Engineer: The target is a Tsi6 domain-containing protein from Bacteroidota, possibly just one domain of it: MTNTENLRNACEAASQVFAKINKGRYIDLQSKLEYCIGSYDHDKNPVGLYEFGEVAVMELKAFKEQNPRKVNKKIIEDLEKSLKS
The starting antibody Fv, numbered sequentially along each chain, is: VH: QVQLVQSGAEVKKPGASVKVSCRASGYIVGRANISWVRQAPGQGLEWMGWIMHGAGKTDYSQKLQGRVTMTTDTSTNTVYMELRTLQSDDTAVYYCARMSKWDVVIETPAQKSVWGQGTTVTVSS VL: DVVMTQSPLSLPVTLGQPASISCRSSQSLLDPFGEISLNWFQQGPGQSPRRLIYKASNRASGVPDRFSGSGSGTDFTLKISRVEAEDVGVYYCMQKAHSPYTFGGGTKVEIK

The predicted pose of the binder on its target:
Amino acid sequence: MTNTENLRNACEAASQVFAKINKGRYIDLQSKLEYCIGSYDHDKNPVGLYEFGEVAVMELKAFKEQNPRKVNKKIIEDLEKSLKS
Amino acid sequence: QVQLVQSGAEVKKPGASVKVSCRASGYIVGRANISWVRQAPGQGLEWMGWIMHGAGKTDYSQKLQGRVTMTTDTSTNTVYMELRTLQSDDTAVYYCARMSKWDVVIETPAQKSVWGQGTTVTVSS
Amino acid sequence: DVVMTQSPLSLPVTLGQPASISCRSSQSLLDPFGEISLNWFQQGPGQSPRRLIYKASNRASGVPDRFSGSGSGTDFTLKISRVEAEDVGVYYCMQKAHSPYTFGGGTKVEIK
Repeated sequence: MTNTENLRNACEAASQVFAKINKGRYIDLQSKLEYCIGSYDHDKNPVGLYEFGEVAVMELKAFKEQNPRKVNKKIIEDLEKSLKS
Repeated sequence: QVQLVQSGAEVKKPGASVKVSCRASGYIVGRANISWVRQAPGQGLEWMGWIMHGAGKTDYSQKLQGRVTMTTDTSTNTVYMELRTLQSDDTAVYYCARMSKWDVVIETPAQKSVWGQGTTVTVSS
Repeated sequence: DVVMTQSPLSLPVTLGQPASISCRSSQSLLDPFGEISLNWFQQGPGQSPRRLIYKASNRASGVPDRFSGSGSGTDFTLKISRVEAEDVGVYYCMQKAHSPYTFGGGTKVEIK
């Protein structure tokens, strides 16, 4: 599995967390992640995944701080690792 | 603190090539979208293209297509811009800048706009 | 290519007074998310540009609140509510909704 495919899958996992939250700015972020996943699946251009993946890390950490049982730390760790590769 | 540090000034003759480096320093991890922008003396800003650092994906201004090549070296966290077949009107200050493709609702540290100090390229006979 | 037209080209202002800079695009600047891909940059004398505004109206990190951006469609405005000495320089609008990214011609702000 390529580094960008790992990033794509990590972004999808983050999107699913935001879909469960289903409120406020997380709806908008989830929608943008899904657009970027679809765009990557079409032409393998990972630009959006890198850019919105960074936003997703920040938002997951902030949400986990107030809701520790609602975010698996592995989701954050996998996404951070994928953004660095 | 993120910085983009560019290579030094260059003096070239018409027909030559120039290759300018742009090294990211500070705590940047992952891949960034680096644009190159030039500014002729006393003139405005002209976007040349971007490269996705590390991934190697590029988009060049059509005006410069065929003369410009952008590359990366992930081991040194450096981006290069090469401009070939130089003419006198390529005399300019050349900047690298981190410019995300998409602007988010809240600017993140990873998506903050950062510009290099500029590299003066003079093309003269 | 999208043409970005700025006015005025030169803007002498008195310290403490407001300044207003106009930018018009030849095409819509909406991205696929419906966001406006219009940025404003400031370049001080002998300095690299820095971003002031993104998405037409959002101030970049560290930009004083005397700077504001507005506009929609193809007409955009940058305002400085009270010009300070450090505000001298050239201001550029830029679009990145369409490749190639294009800048306006610049507006030189000077203290008179």
Where do they meet?

Analyst: On a mostly helical surface. VH covers target Val47, Tyr50, Glu51, Phe52, Val55 and Met58, while VL CDR-L1 meets target Lys32, Tyr35 and Phe52. All structures and binding effects here are computed, not measured.

Engineer: What's the verdict on alanine in place of VL Pro32 and leucine in place of VL Phe33?

Analyst: No real predicted change. Alanine still rests on target Tyr35, and leucine keeps phenylalanine's contacts with target Lys32, Tyr35 and Phe52. Smaller nonpolar groups apparently suffice. The baseline, our best design so far, stays.

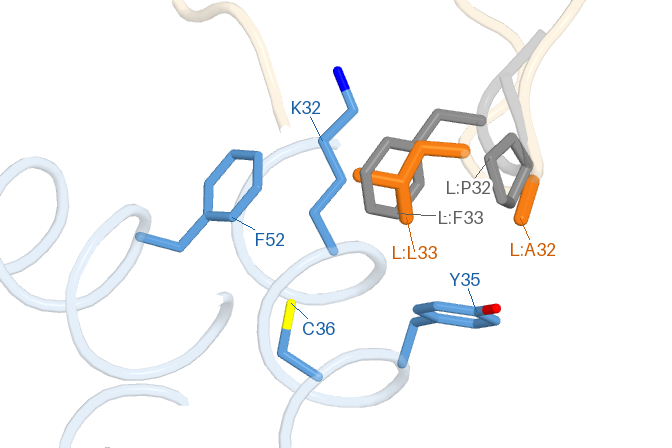
VL Pro32 to alanine and Phe33 to leucine by target Lys32, Tyr35 and Phe52, with old side chains gray, new ones orange and the target blue. The close-ups each come from a single predicted structure, whose polar contacts are dashed; the text counts only contacts that most of the models share.

Engineer: Do glycine in place of VH Pro109 and asparagine in place of VL Glu35 improve binding?

Analyst: No, predicted binding is far worse, with no reliable placement. Pro109 has no steady target contact but may stiffen CDR-H3. Neutral asparagine cannot reproduce Glu35's salt bridge to target Lys32.

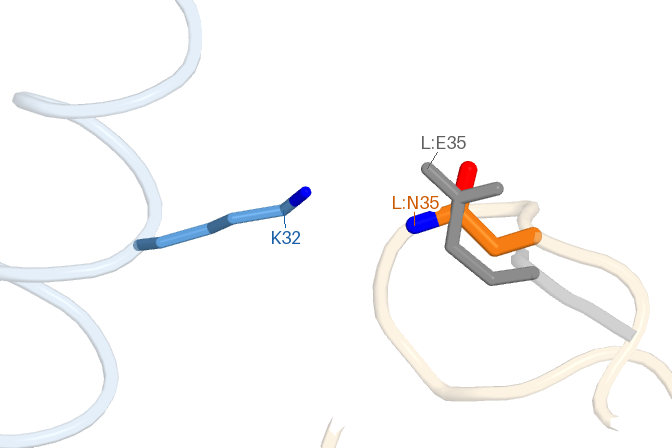
VL Glu35 to asparagine beside target Lys32.

Engineer: Tell me plainly whether glutamines in place of VH Arg31 and VL Glu35 help or harm.

Analyst: They harm predicted binding, and the pose is uncertain. Arg31 lies against target Tyr50 and hydrogen-bonds to target Ser85's backbone. Glu35 again loses its charge, but either substitution could be responsible.

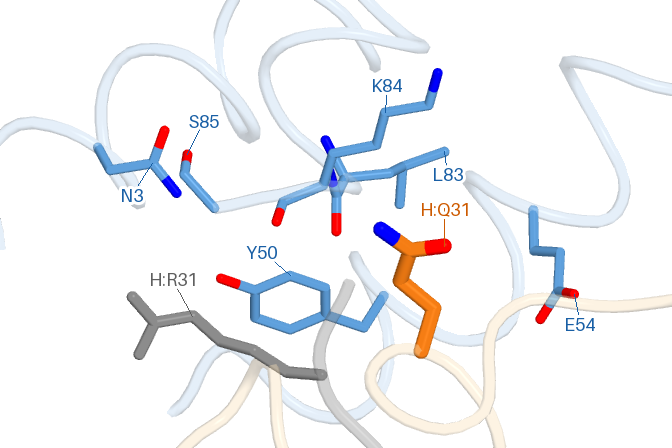
VH Arg31 to glutamine near target Tyr50 and Ser85.

Engineer: Do methionine in place of VH Gly30 and aspartate in place of VL Glu35 make the binder less effective?

Analyst: Yes, less effective in the model, with no dependable pose. Gly30 only grazes target Leu83, so methionine adds bulk at the rim. Aspartate keeps the charge facing target Lys32 but shortens its reach.

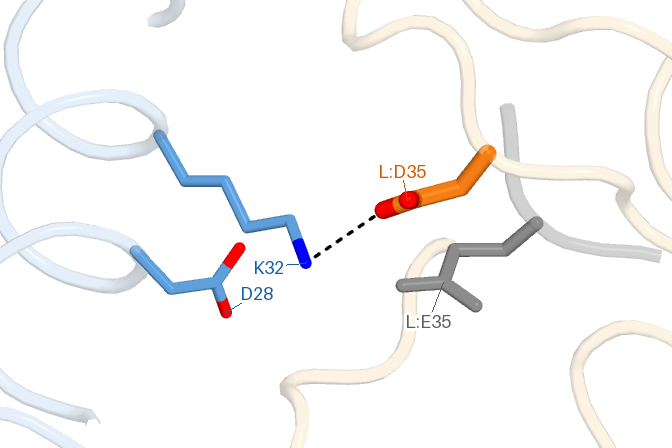
VL Glu35 to aspartate near target Asp28 and Lys32.

Engineer: Classify serine in place of VH Val29, asparagine in place of VL Pro32 and proline in place of VL Phe33: enhancing, neutral or detrimental?

Analyst: Strongly detrimental, as predicted, and the geometry is unresolved. Val29 only brushes target Glu54. The VL substitutions may spoil the nonpolar cover over target Tyr35 and reshape the loop.

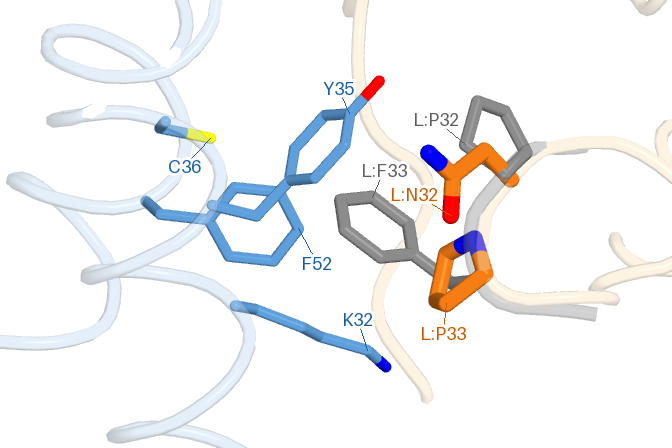
VL Pro32 to asparagine and Phe33 to proline, laid onto the baseline pose by target Tyr35 and Phe52.

Engineer: Do methionine in place of VH Gly30 and tyrosine in place of VH Gln111 give the target a stronger partner?

Analyst: No, a weaker one is expected, without a trustworthy pose. Gln111 hydrogen-bonds to target Glu51's backbone, which a bulky ring may not manage. Methionine has now featured in two setbacks, though never alone.

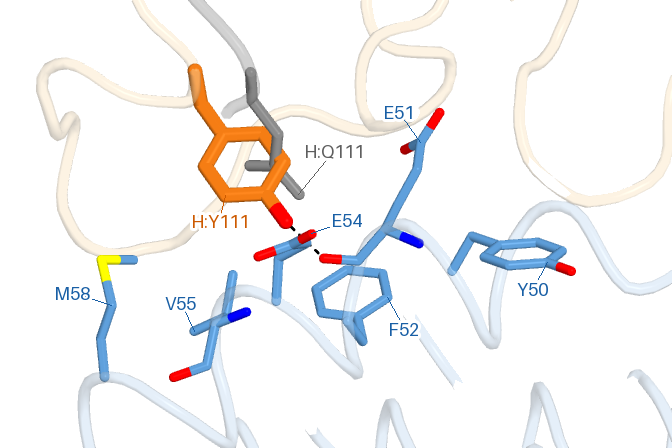
VH Gln111 to tyrosine near target Glu51, Glu54 and Val55.

Engineer: What's the verdict on arginine in place of VH Ala110 and histidine in place of VL Phe33?

Analyst: Much weaker predicted binding, with no settled placement. Ala110 sits just within reach of target Glu54, but arginine may not fit there. Polar histidine may also suit target Tyr35 and Phe52 poorly.

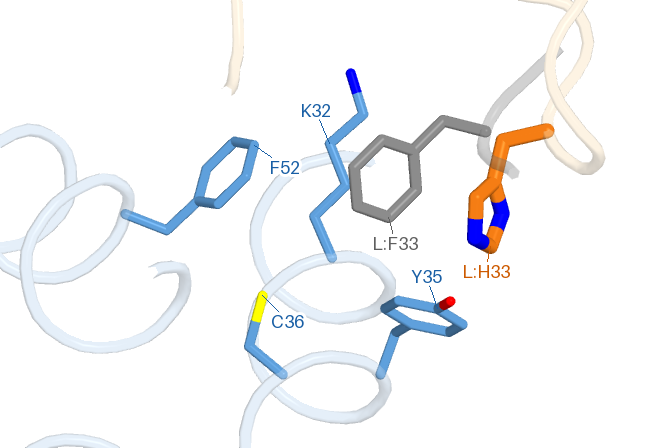
VL Phe33 to histidine, laid onto the baseline pose by target Lys32, Tyr35 and Phe52.

Engineer: Do phenylalanine in place of VH Gly30, leucine in place of VH Met52 and aspartate in place of VL Glu35 improve binding?

Analyst: No, the prediction is roughly neutral. Phenylalanine finds no steady contact, while leucine covers target Val47 and Tyr50 as methionine does. Aspartate keeps the bridge to target Lys32, though near the like-charged Asp28. In VH, Asp103 gains a backbone hydrogen bond with target Lys32, Val105 meets target Asp28, and Pro109 takes over from Thr108 against target Met58. The baseline stays.

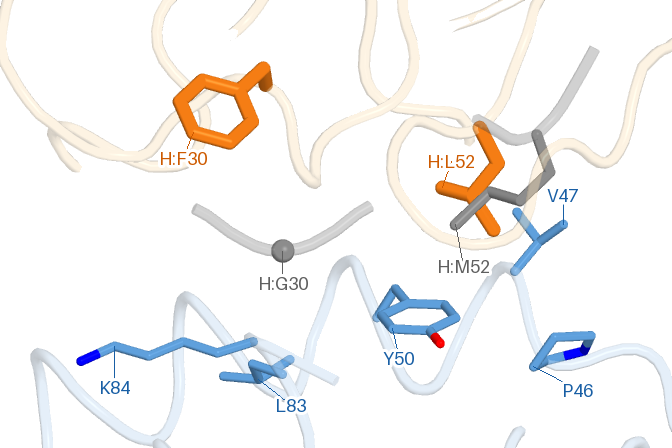
VH Gly30 to phenylalanine and Met52 to leucine, with target Val47, Tyr50 and Leu83.

Engineer: Do valine in place of VH Ala110 and leucine in place of VL Phe33 help or harm?

Analyst: They harm predicted binding greatly, leaving the pose in doubt. This leucine is tolerated in the first trial, so suspicion falls on valine. Position 110, beside target Glu54, may have little room.

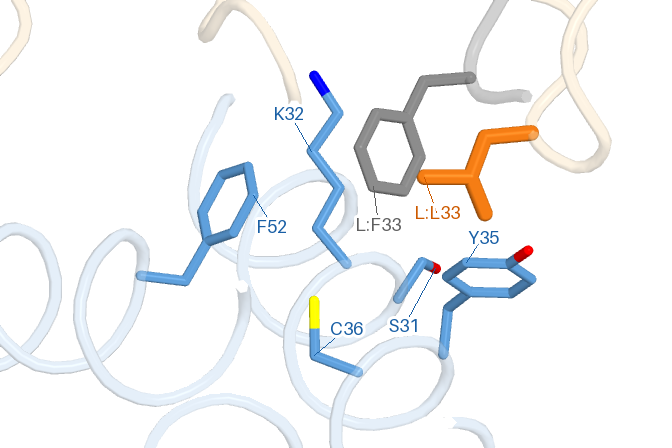
VL Phe33 to leucine by target Lys32, Tyr35 and Phe52.

Engineer: Is the binder less effective with glutamine in place of VH Gly30, arginine in place of VL Pro32 and aspartate in place of VL Glu35?

Analyst: Yes, by prediction, and its placement is unclear. Aspartate can be tolerated, so the others are likelier causes. Arginine replaces a compact contact on target Tyr35 with a long, charged chain, while glutamine adds polar bulk near target Leu83.

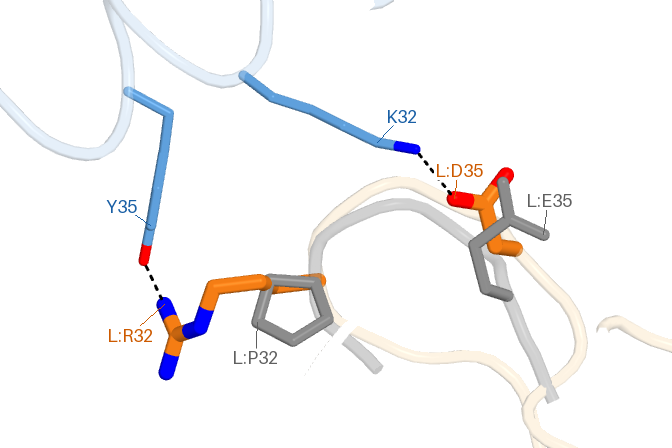
VL Pro32 to arginine and Glu35 to aspartate by target Lys32 and Tyr35.

Engineer: How would you classify valine in place of VH Gly30 with leucine in place of VL Phe33?

Analyst: Detrimental in the model, with no firm pose. Since leucine can keep phenylalanine's contacts, branched valine may be straining CDR-H1 near target Leu83.

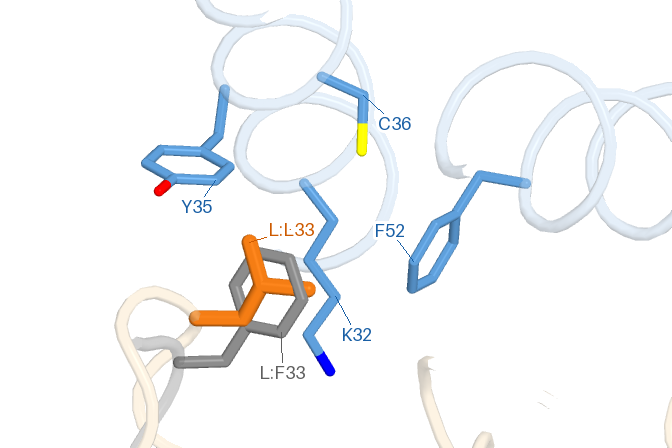
VL Phe33 to leucine beside target Tyr35, Cys36 and Phe52.

Engineer: Do tryptophan in place of VH Val29, histidine in place of VH Trp102 and leucine in place of VL Pro32 make a stronger partner?

Analyst: No, a far weaker one is predicted, its position uncertain. Trp102 leans on target Phe52 and bonds through its backbone to target Glu51. Histidine offers less nonpolar surface, while the other substitutions could crowd their loops.

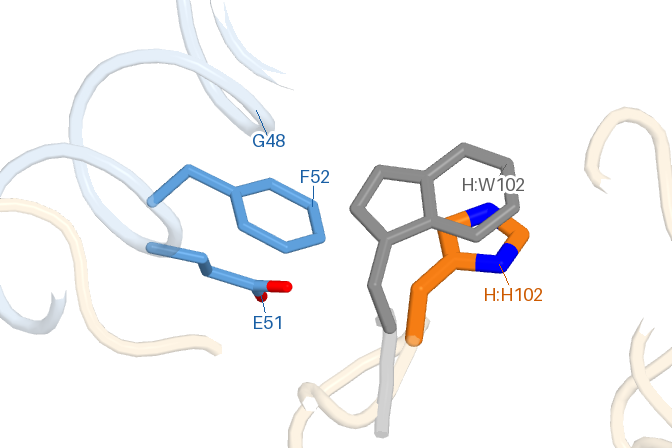
VH Trp102 to histidine, laid onto the baseline pose by target Gly48, Glu51 and Phe52.

Engineer: What's the verdict on serine in place of VH Gly30, asparagine in place of VH Ser100 and proline in place of VL Phe33?

Analyst: Much weaker computed binding, without a credible pose. The original VH residues only skim target Leu83 and Glu51. Phe33 contributes more, and proline probably cannot span target Lys32, Tyr35 and Phe52.

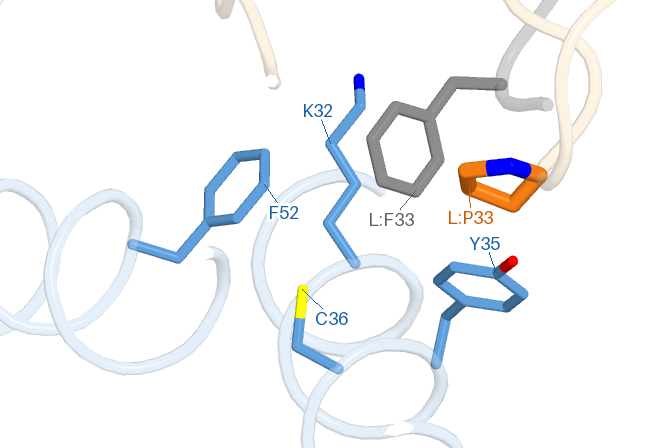
VL Phe33 to proline by target Lys32, Tyr35 and Phe52.

Engineer: Do phenylalanine in place of VH Trp50 and tyrosine in place of VH Gln111 improve binding?

Analyst: No, predicted binding is far worse, and the arrangement is unresolved. Trp50 touches target Val47 lightly but may support neighboring loops. Tyrosine again puts Gln111's hydrogen bond at risk.

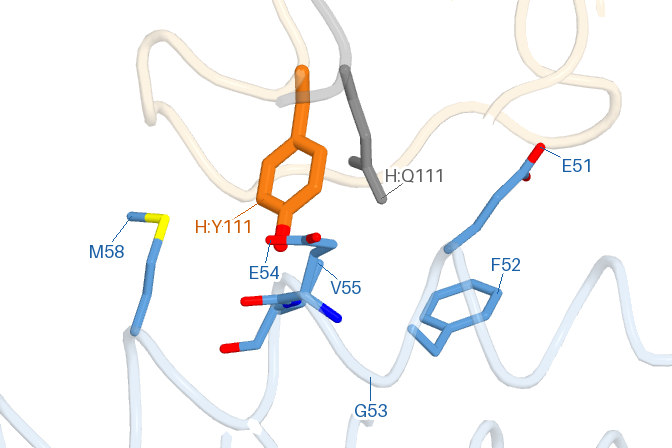
VH Gln111 to tyrosine, laid onto the baseline pose near target Glu51, Glu54 and Val55.

Engineer: Do proline in place of VH Arg31 and tyrosine in place of VH Trp102 help or harm?

Analyst: They help greatly in the prediction, and this becomes the baseline. Proline keeps the contact with target Tyr50, gives up the bond to target Ser85 and may stiffen CDR-H1. Tyrosine retains tryptophan's contacts and adds target Gly48, whose lack of a side chain lets rings approach closely. The credit cannot be divided.

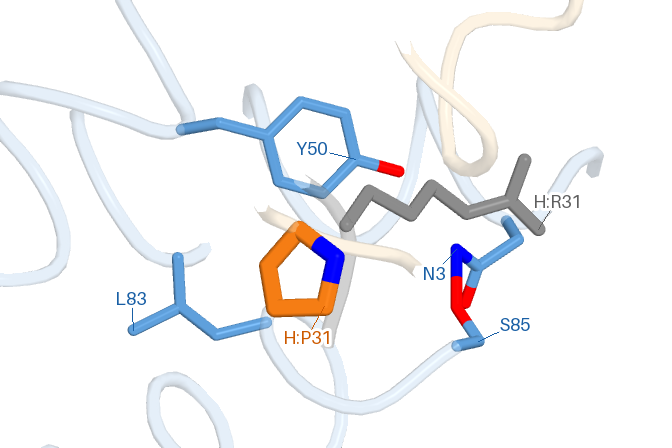
VH Arg31 to proline near target Tyr50 and Ser85.

Engineer: Do arginine in place of VH Ser100 and tyrosine in place of VH Ile106 make the binder less effective?

Analyst: No, more effective by prediction, so both carry forward. Where serine hardly reaches, arginine lies along target Glu51, hydrogen-bonds to its backbone and forms a salt bridge with target Glu54. Tyrosine turns isoleucine's glancing contacts into packing against target Val55, Met58 and Glu59. VH Ala55 also meets target Tyr50. Longer reach plausibly helps at both positions.

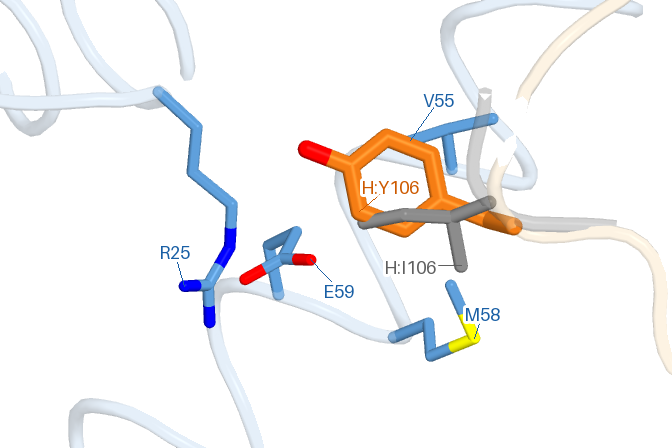
VH Ile106 to tyrosine by target Val55, Met58 and Glu59.

Engineer: Classify tyrosine in place of VH Gly30, valine in place of VH Asn33 and leucine in place of VH Met52.

Analyst: Enhancing, as modelled, and all three are kept. Gly30 has no steady contact in this baseline, whereas tyrosine lies against target Glu54, Leu83 and Lys84. Valine, like asparagine, only brushes target Val47 and Glu51, and leucine preserves methionine's contacts. VH Arg100 loses its bridge to target Glu54. Tyrosine's new packing is a plausible cause, but it is not isolated, and phenylalanine finds no such contact on the earlier baseline.

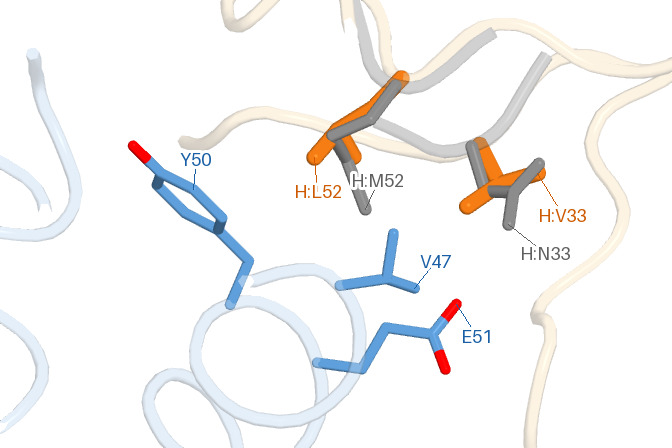
VH Asn33 to valine and Met52 to leucine by target Val47, Tyr50 and Glu51.

Engineer: Which design is best overall?

Analyst: That last one, with a confidently modelled interface and far better predicted binding than the start: VH: QVQLVQSGAEVKKPGASVKVSCRASGYIVYPAVISWVRQAPGQGLEWMGWILHGAGKTDYSQKLQGRVTMTTDTSTNTVYMELRTLQSDDTAVYYCARMRKYDVVYETPAQKSVWGQGTTVTVSS VL: DVVMTQSPLSLPVTLGQPASISCRSSQSLLDPFGEISLNWFQQGPGQSPRRLIYKASNRASGVPDRFSGSGSGTDFTLKISRVEAEDVGVYYCMQKAHSPYTFGGGTKVEIK

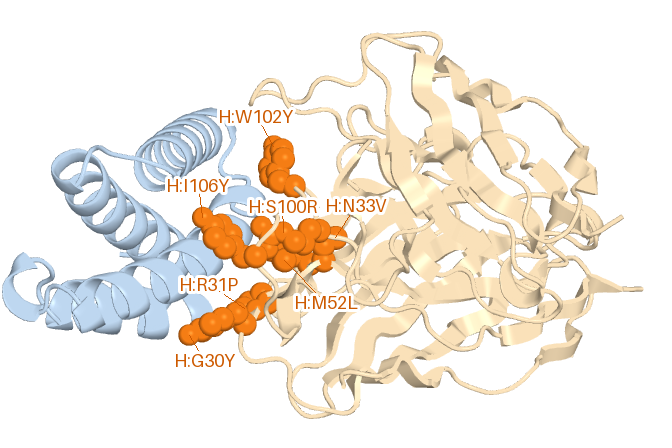
The final complex, target pale blue and binder pale orange, with side chains that differ from the start as orange spheres.

Engineer: What does this target want from a binder?

Analyst: The predictions favor nonpolar and aromatic cover: VH Pro31 and Leu52 on target Tyr50, with leucine also on Val47, VH Tyr102 on target Gly48 and Phe52, VH Tyr106 on target Val55 and Met58, and VH Tyr30 by target Leu83 and Lys84. Target Glu51 anchors CDR-H3, bonding to the backbones of VH Lys101 and Tyr102 and, in the final model, forming a salt bridge with VH Arg100.

In VL, they favor a compact nonpolar residue at 32, phenylalanine or leucine at 33, and an acid at 35 facing target Lys32, despite nearby target Asp28. They disfavor designs with that acid neutralized, proline or histidine at VL 33, histidine at VH 102, extra bulk at VH 110 or tyrosine at VH 111. Each of those appears only alongside other substitutions, so the individual warnings are inferences.